# Mutating a nanobody against a DUF4505 domain-containing protein

The target was a DUF4505 domain-containing protein from Leptonema illini.

Target sequence: MNPQREYFYEIDADGRLFHDGSELTDTRFLDFFFTHLKPNPGPLHPEYAFLSPCGREMNYIKSSSPIVFRALMKFETGTSLLYAGQKLQPFMPEALTLDASGQLYHPTEIGIAGRLGRHALLEISKFIYQEEGRYWIRWNSEQYCIATKST

Starting nanobody, numbered sequentially along the chain: QVQLVESGGGLVQPGGSLRLSCAASGSISDDNIRGWYRQAPGKQRELVAHIFKGGSAFYADSVKGRFTISRDNAKNTVYLQMNSLKPEDTAVYYCNELEYNSRGVLVPVGGDDGSWGQGTQVTVSS

All structures here were predicted, and every statement about binding rests on those models rather than on measurement.

1. With Phe52Glu engineered into CDR2, the target was predicted to find the binder a looser partner than the starting design, which served as the first reference. Phe52 had rested against the target's Met92, Ala95 and Pro107, whereas the mutant could not be placed reliably. A charged carboxylate was probably a poor substitute for an aromatic ring on this nonpolar patch.

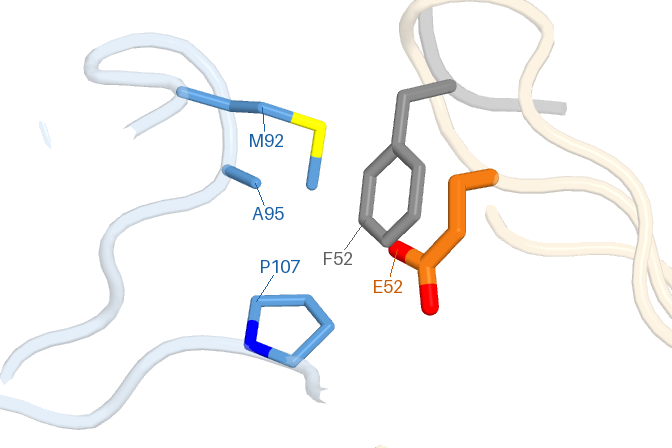
Phe52Glu beside target Met92, Ala95 and Pro107, with the old side chain gray, the new one orange and target residues blue. In every panel, a dashed line is a polar contact in that particular model; the text counts only contacts that most of the models share.

2. With Tyr100Ser + Gly104Pro in CDR3, the binder was expected to bind less avidly, and its position became uncertain. Tyr100 had lain against target Pro107 and Ala113, and Gly104 had made a backbone-to-backbone hydrogen bond with that same alanine. Serine lacks the ring, while proline restricts the backbone and has no amide hydrogen, so either could have been responsible.

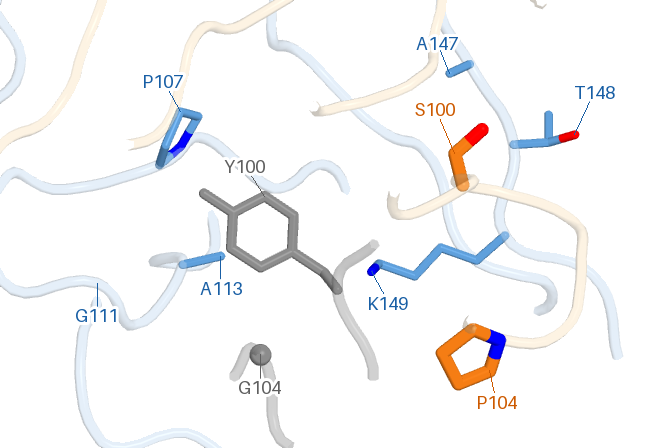
Tyr100Ser + Gly104Pro overlaid on the reference pose, near target Pro107, Ala113 and Lys149.

3. Tyr100Phe, set against the reference, was predicted to bind more weakly. The ring that had met target Pro107 and Ala113 remained, yet no dependable binding mode emerged. The missing hydroxyl apparently mattered, although the contacts did not show why.

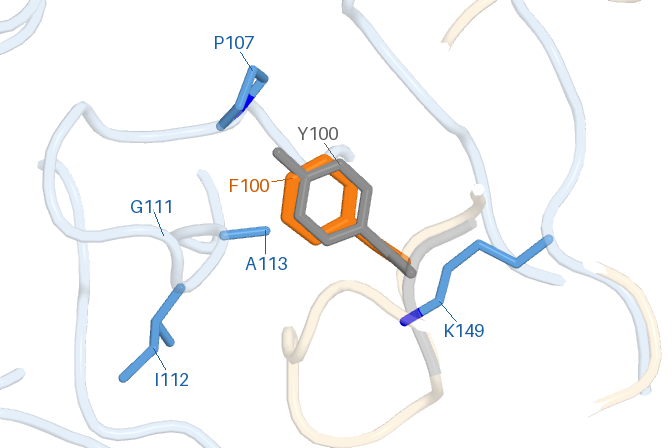
Tyr100Phe with target Pro107, Ala113 and Lys149.

4. In the Arg103Gly variant, the binder's predicted hold was essentially unchanged. In CDR3, Arg103 had hydrogen-bonded to the backbone of target Ala49; glycine instead bonded backbone to backbone with target Ser64. The binder shifted, with Tyr100 trading target Pro107 for Thr97 and Phe58 leaving target Thr108 and Glu109. The arginine seemed dispensable, but the reference was retained.

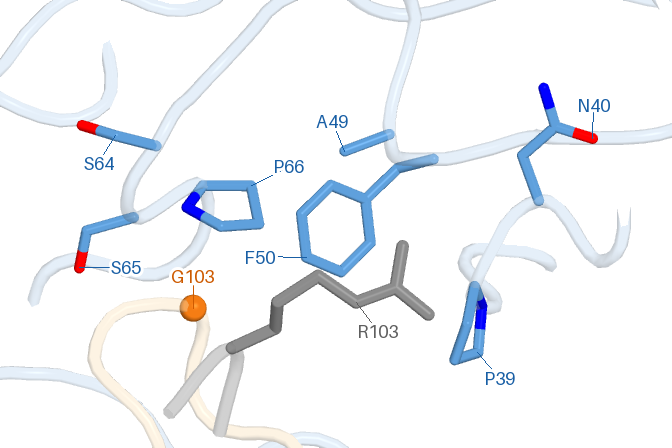
Arg103Gly near target Ala49, Phe50 and Ser64.

5. Introducing Gly54Thr + Phe58Tyr + Tyr100Ser gave the target a looser predicted partner, with no trustworthy placement. In CDR2, Gly54 had grazed target Glu94, and Phe58 had covered target Met92, Thr108 and Glu109. Replacing Tyr100 was again a plausible cause, but added bulk at 54 or a hydroxyl at 58 could also have contributed.

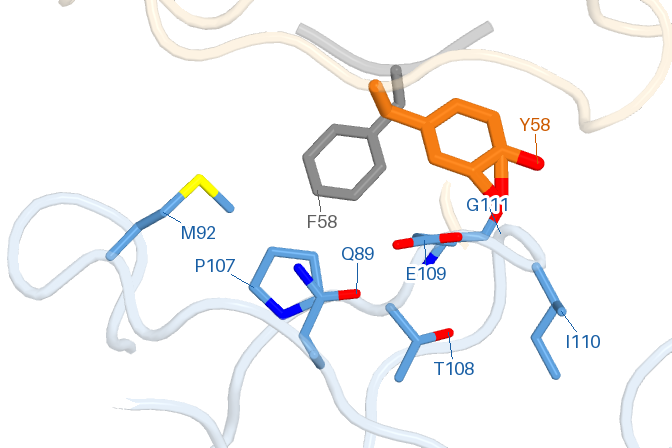
Phe58Tyr beside target Met92, Thr108 and Glu109.

6. With Ser56Asn + Val105Ala + Leu106Ile, the binder was expected to bind less avidly and could not be positioned with confidence. Ser56 in CDR2 had contacted target Met92; in CDR3, Val105 had leaned on target Pro39 and Leu106 had brushed target Gly111. Trimming valine may have removed useful nonpolar surface, though its effect was not isolated.

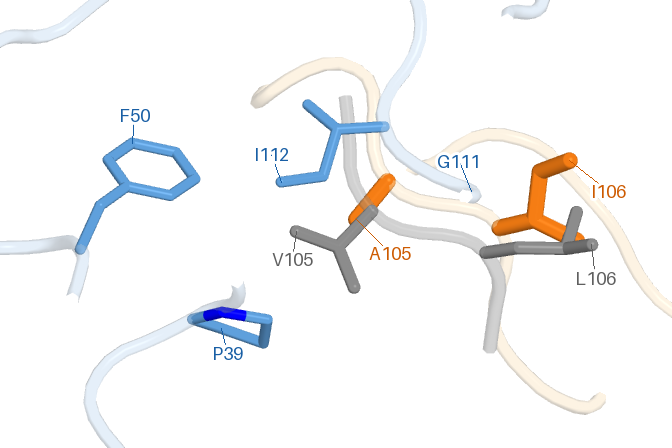
Val105Ala + Leu106Ile overlaid on the reference pose, near target Pro39, Phe50 and Gly111.

7. Ser56Arg + Tyr100Phe + Asn101Val came out weaker than the reference in prediction, again without a reliable pose. A long, charged side chain replaced the serine beside target Met92, and a nonpolar one replaced the CDR3 asparagine that had skimmed target Lys149. Because Tyr100Phe was unfavorable alone, little could be concluded about the other mutations.

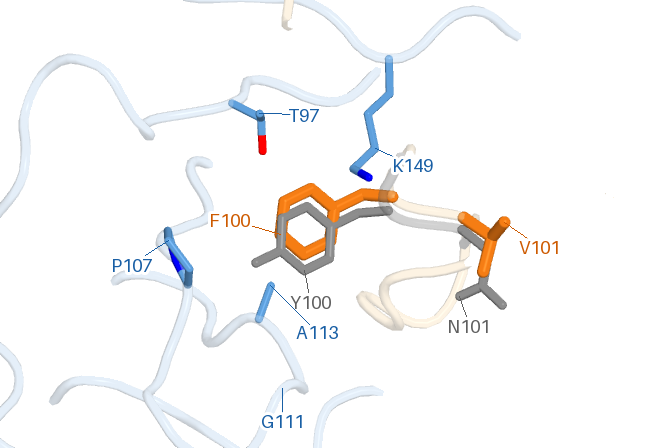
Tyr100Phe + Asn101Val overlaid on the reference pose, near target Pro107, Ala113 and Lys149.

8. In the Gly104Asn variant, the binder's predicted hold was far stronger. Asparagine preserved glycine's backbone hydrogen bond with target Ala113, while also nestling against target Tyr105 and Ala113 and hydrogen-bonding to target Lys149. Binder Arg103 gained a bond to the backbone of target Asn40. A compact, neutral amide apparently filled vacant space and gave the lysine a polar partner. This candidate became the reference.

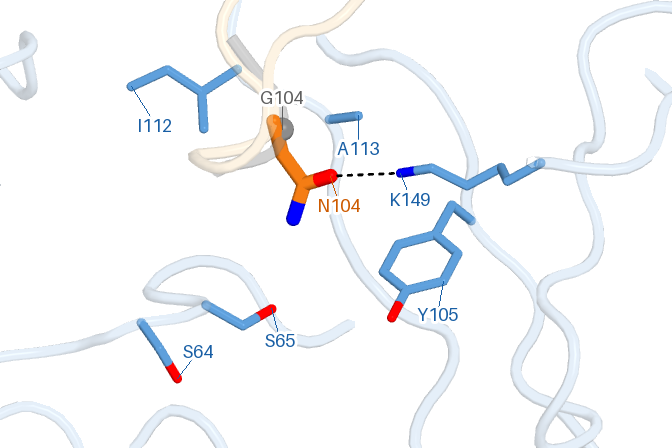
Gly104Asn among target Tyr105, Ala113 and Lys149.

9. When Arg103Gly + Asn104Lys was engineered in, the predicted partnership was much looser, and no convincing complex formed. The replaced residues had supplied hydrogen bonds to target Asn40, Ala49, Ala113 and Lys149. Arg103Gly had been tolerated in an earlier background, so suspicion fell on the new lysine, whose positive charge would be expected to repel target Lys149.

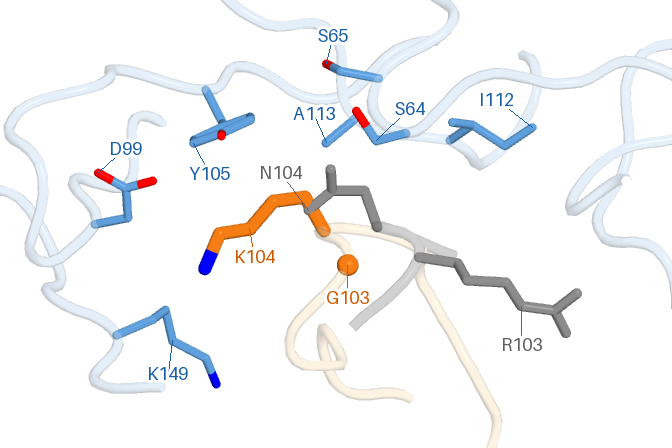
Arg103Gly + Asn104Lys near target Ser64, Tyr105, Ala113 and Lys149.

10. With Phe52Tyr + Phe58Val + Arg103Leu, the binder was expected to bind more avidly. Tyr52 kept the contacts with target Met92, Ala95 and Pro107 and extended to Glu94. The smaller Val58 retained target Met92 and Glu109 but gave up Thr108. Leu103 exchanged arginine's hydrogen bonds for packing against target Ala49, Phe50 and Ser64, a largely nonpolar site that plausibly suited it. Elsewhere, binder Ser56 reached target Glu94, and Tyr100 left target Pro107. Framework Asp61 formed a salt bridge with target Lys87, though it also approached the like-charged Glu109. No single mutation could be credited, and all were carried into the new reference.

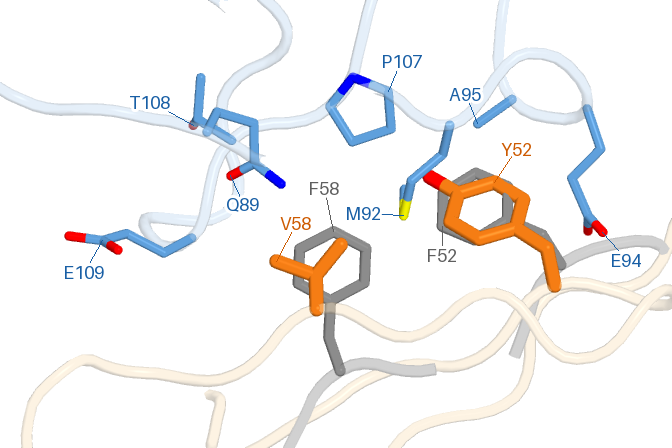
Phe52Tyr + Phe58Val beside target Met92, Glu94, Ala95, Pro107 and Glu109.

11. Val58Leu + Leu103Phe + Asn104Gly was computed to bind far more weakly than the reference. Leu58 kept target Met92 but swapped Glu109 for Pro107, and Phe103 kept target Ala49 and Phe50 but lost Ser64. Gly104 retained only the backbone bond to target Ala113. Also lost were binder Asp61's salt bridge, Val105's contact with target Phe50 and Leu106's backbone bond with target Gly111. Undoing the favorable asparagine probably explained much of the decline.

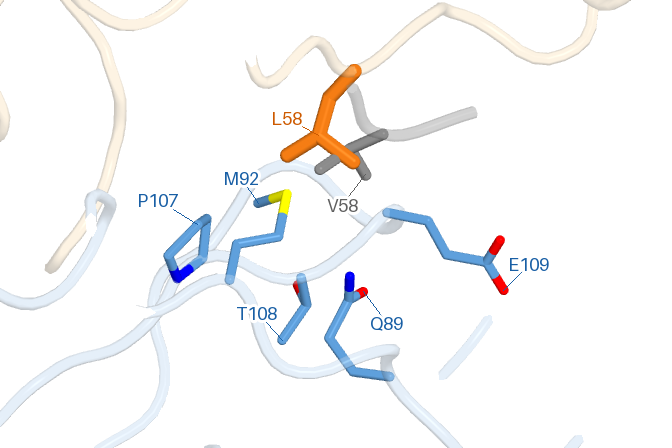
Val58Leu beside target Met92, Pro107 and Glu109.

12. In the Gly54Ser + Leu103Arg + Asn104Gly variant, the predicted hold was much weaker and the pose unresolved. The backbone of Gly54 had been hydrogen-bonded to target Glu94. The reversions removed the leucine that had lain on target Phe50 and the amide that had engaged target Lys149. This again fitted an important role for Asn104, without separating the mutations.

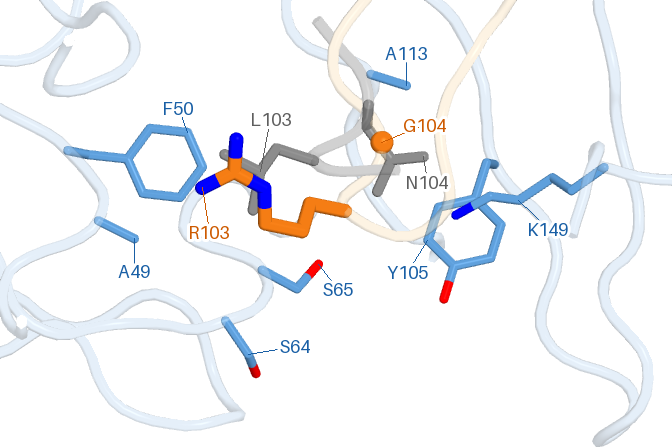
Leu103Arg + Asn104Gly near target Ala49, Phe50, Tyr105, Ala113 and Lys149.

13. With Ala57Tyr + Tyr59Val built into CDR2, the target was predicted to find the binder a tighter partner. Both before and after, position 57 only grazed target Met92, and position 59 only grazed target Glu109. A salt bridge from binder Lys64 to target Glu109 was even lost, so the contacts did not explain the gain. The candidate became the reference.

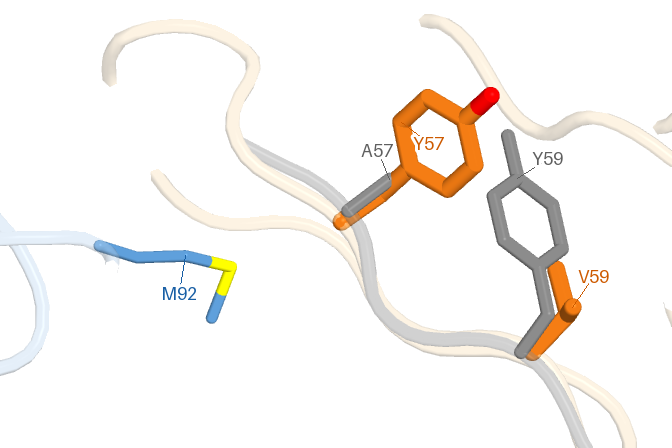
Ala57Tyr + Tyr59Val near target Met92.

14. With Val58His, the binder was expected to bind less avidly. Histidine stayed against target Glu109 but lost Met92, and binder Tyr100's renewed contact with target Pro107 did not compensate. The polar imidazole was probably a poorer match for methionine than valine, phenylalanine or leucine, all of which had reached it.

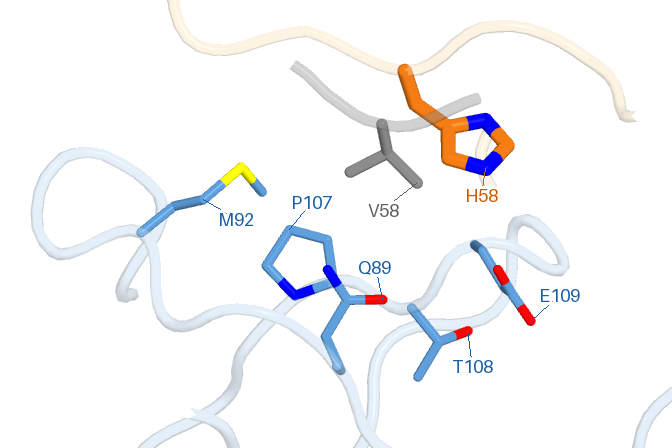
Val58His beside target Met92 and Glu109.

15. Lys53Arg + Gly54Ser + Val107Ile was weaker than the reference in predicted binding. Lys53 in CDR2 had lightly touched target Glu94, whereas arginine made no persistent contact; neither did valine or isoleucine at CDR3 position 107. Ser54 still hydrogen-bonded to target Glu94, but the backbone bonds from binder positions 54 and 56 to that glutamate disappeared. Replacing glycine may have disturbed the loop, although this was not tested alone.

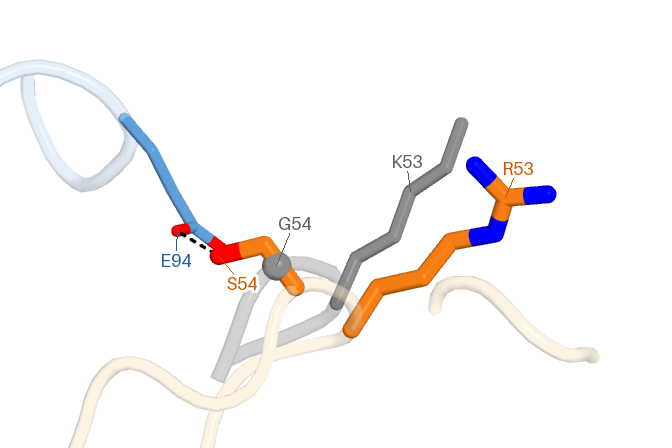
Lys53Arg + Gly54Ser near target Glu94.

The best design overall was candidate 13, which carried Phe52Tyr + Ala57Tyr + Phe58Val + Tyr59Val + Arg103Leu + Gly104Asn. It had a confidently modelled interface and was predicted to bind far better than the starting nanobody.

Final sequence: QVQLVESGGGLVQPGGSLRLSCAASGSISDDNIRGWYRQAPGKQRELVAHIYKGGSYVVADSVKGRFTISRDNAKNTVYLQMNSLKPEDTAVYYCNELEYNSLNVLVPVGGDDGSWGQGTQVTVSS

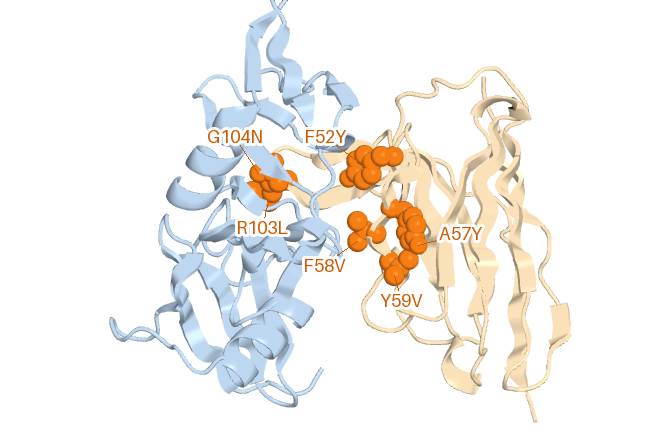
The final complex, with the target pale blue, the binder pale orange and side chains that differ from the start shown as orange spheres.

In CDR3, the predictions most clearly favored asparagine at 104, whose backbone bonded to target Ala113 while its neutral amide engaged target Lys149. They also favored tyrosine at 100 against target Ala113, even over phenylalanine. With less direct evidence, they supported aliphatic residues at 103 and 105 over target Ala49, Phe50 and Pro39. The backbone of binder Leu106 added a hydrogen bond to target Gly111.

In CDR2, the predictions favored covering the patch around target Met92 with an aromatic ring at 52 and a nonpolar side chain, such as valine, at 58. Small residues at 54 and 56 hydrogen-bonded to target Glu94, and framework Asp61 paired with target Lys87. Tyr57 and Val59 helped as a pair, for reasons that remained unclear. The changes to avoid, according to the models, were glutamate at 52, histidine at 58, replacement of Tyr100 and a return to glycine at 104. Proline or lysine at 104 and any side chain at 54 were also suspect, though these appeared only in combinations.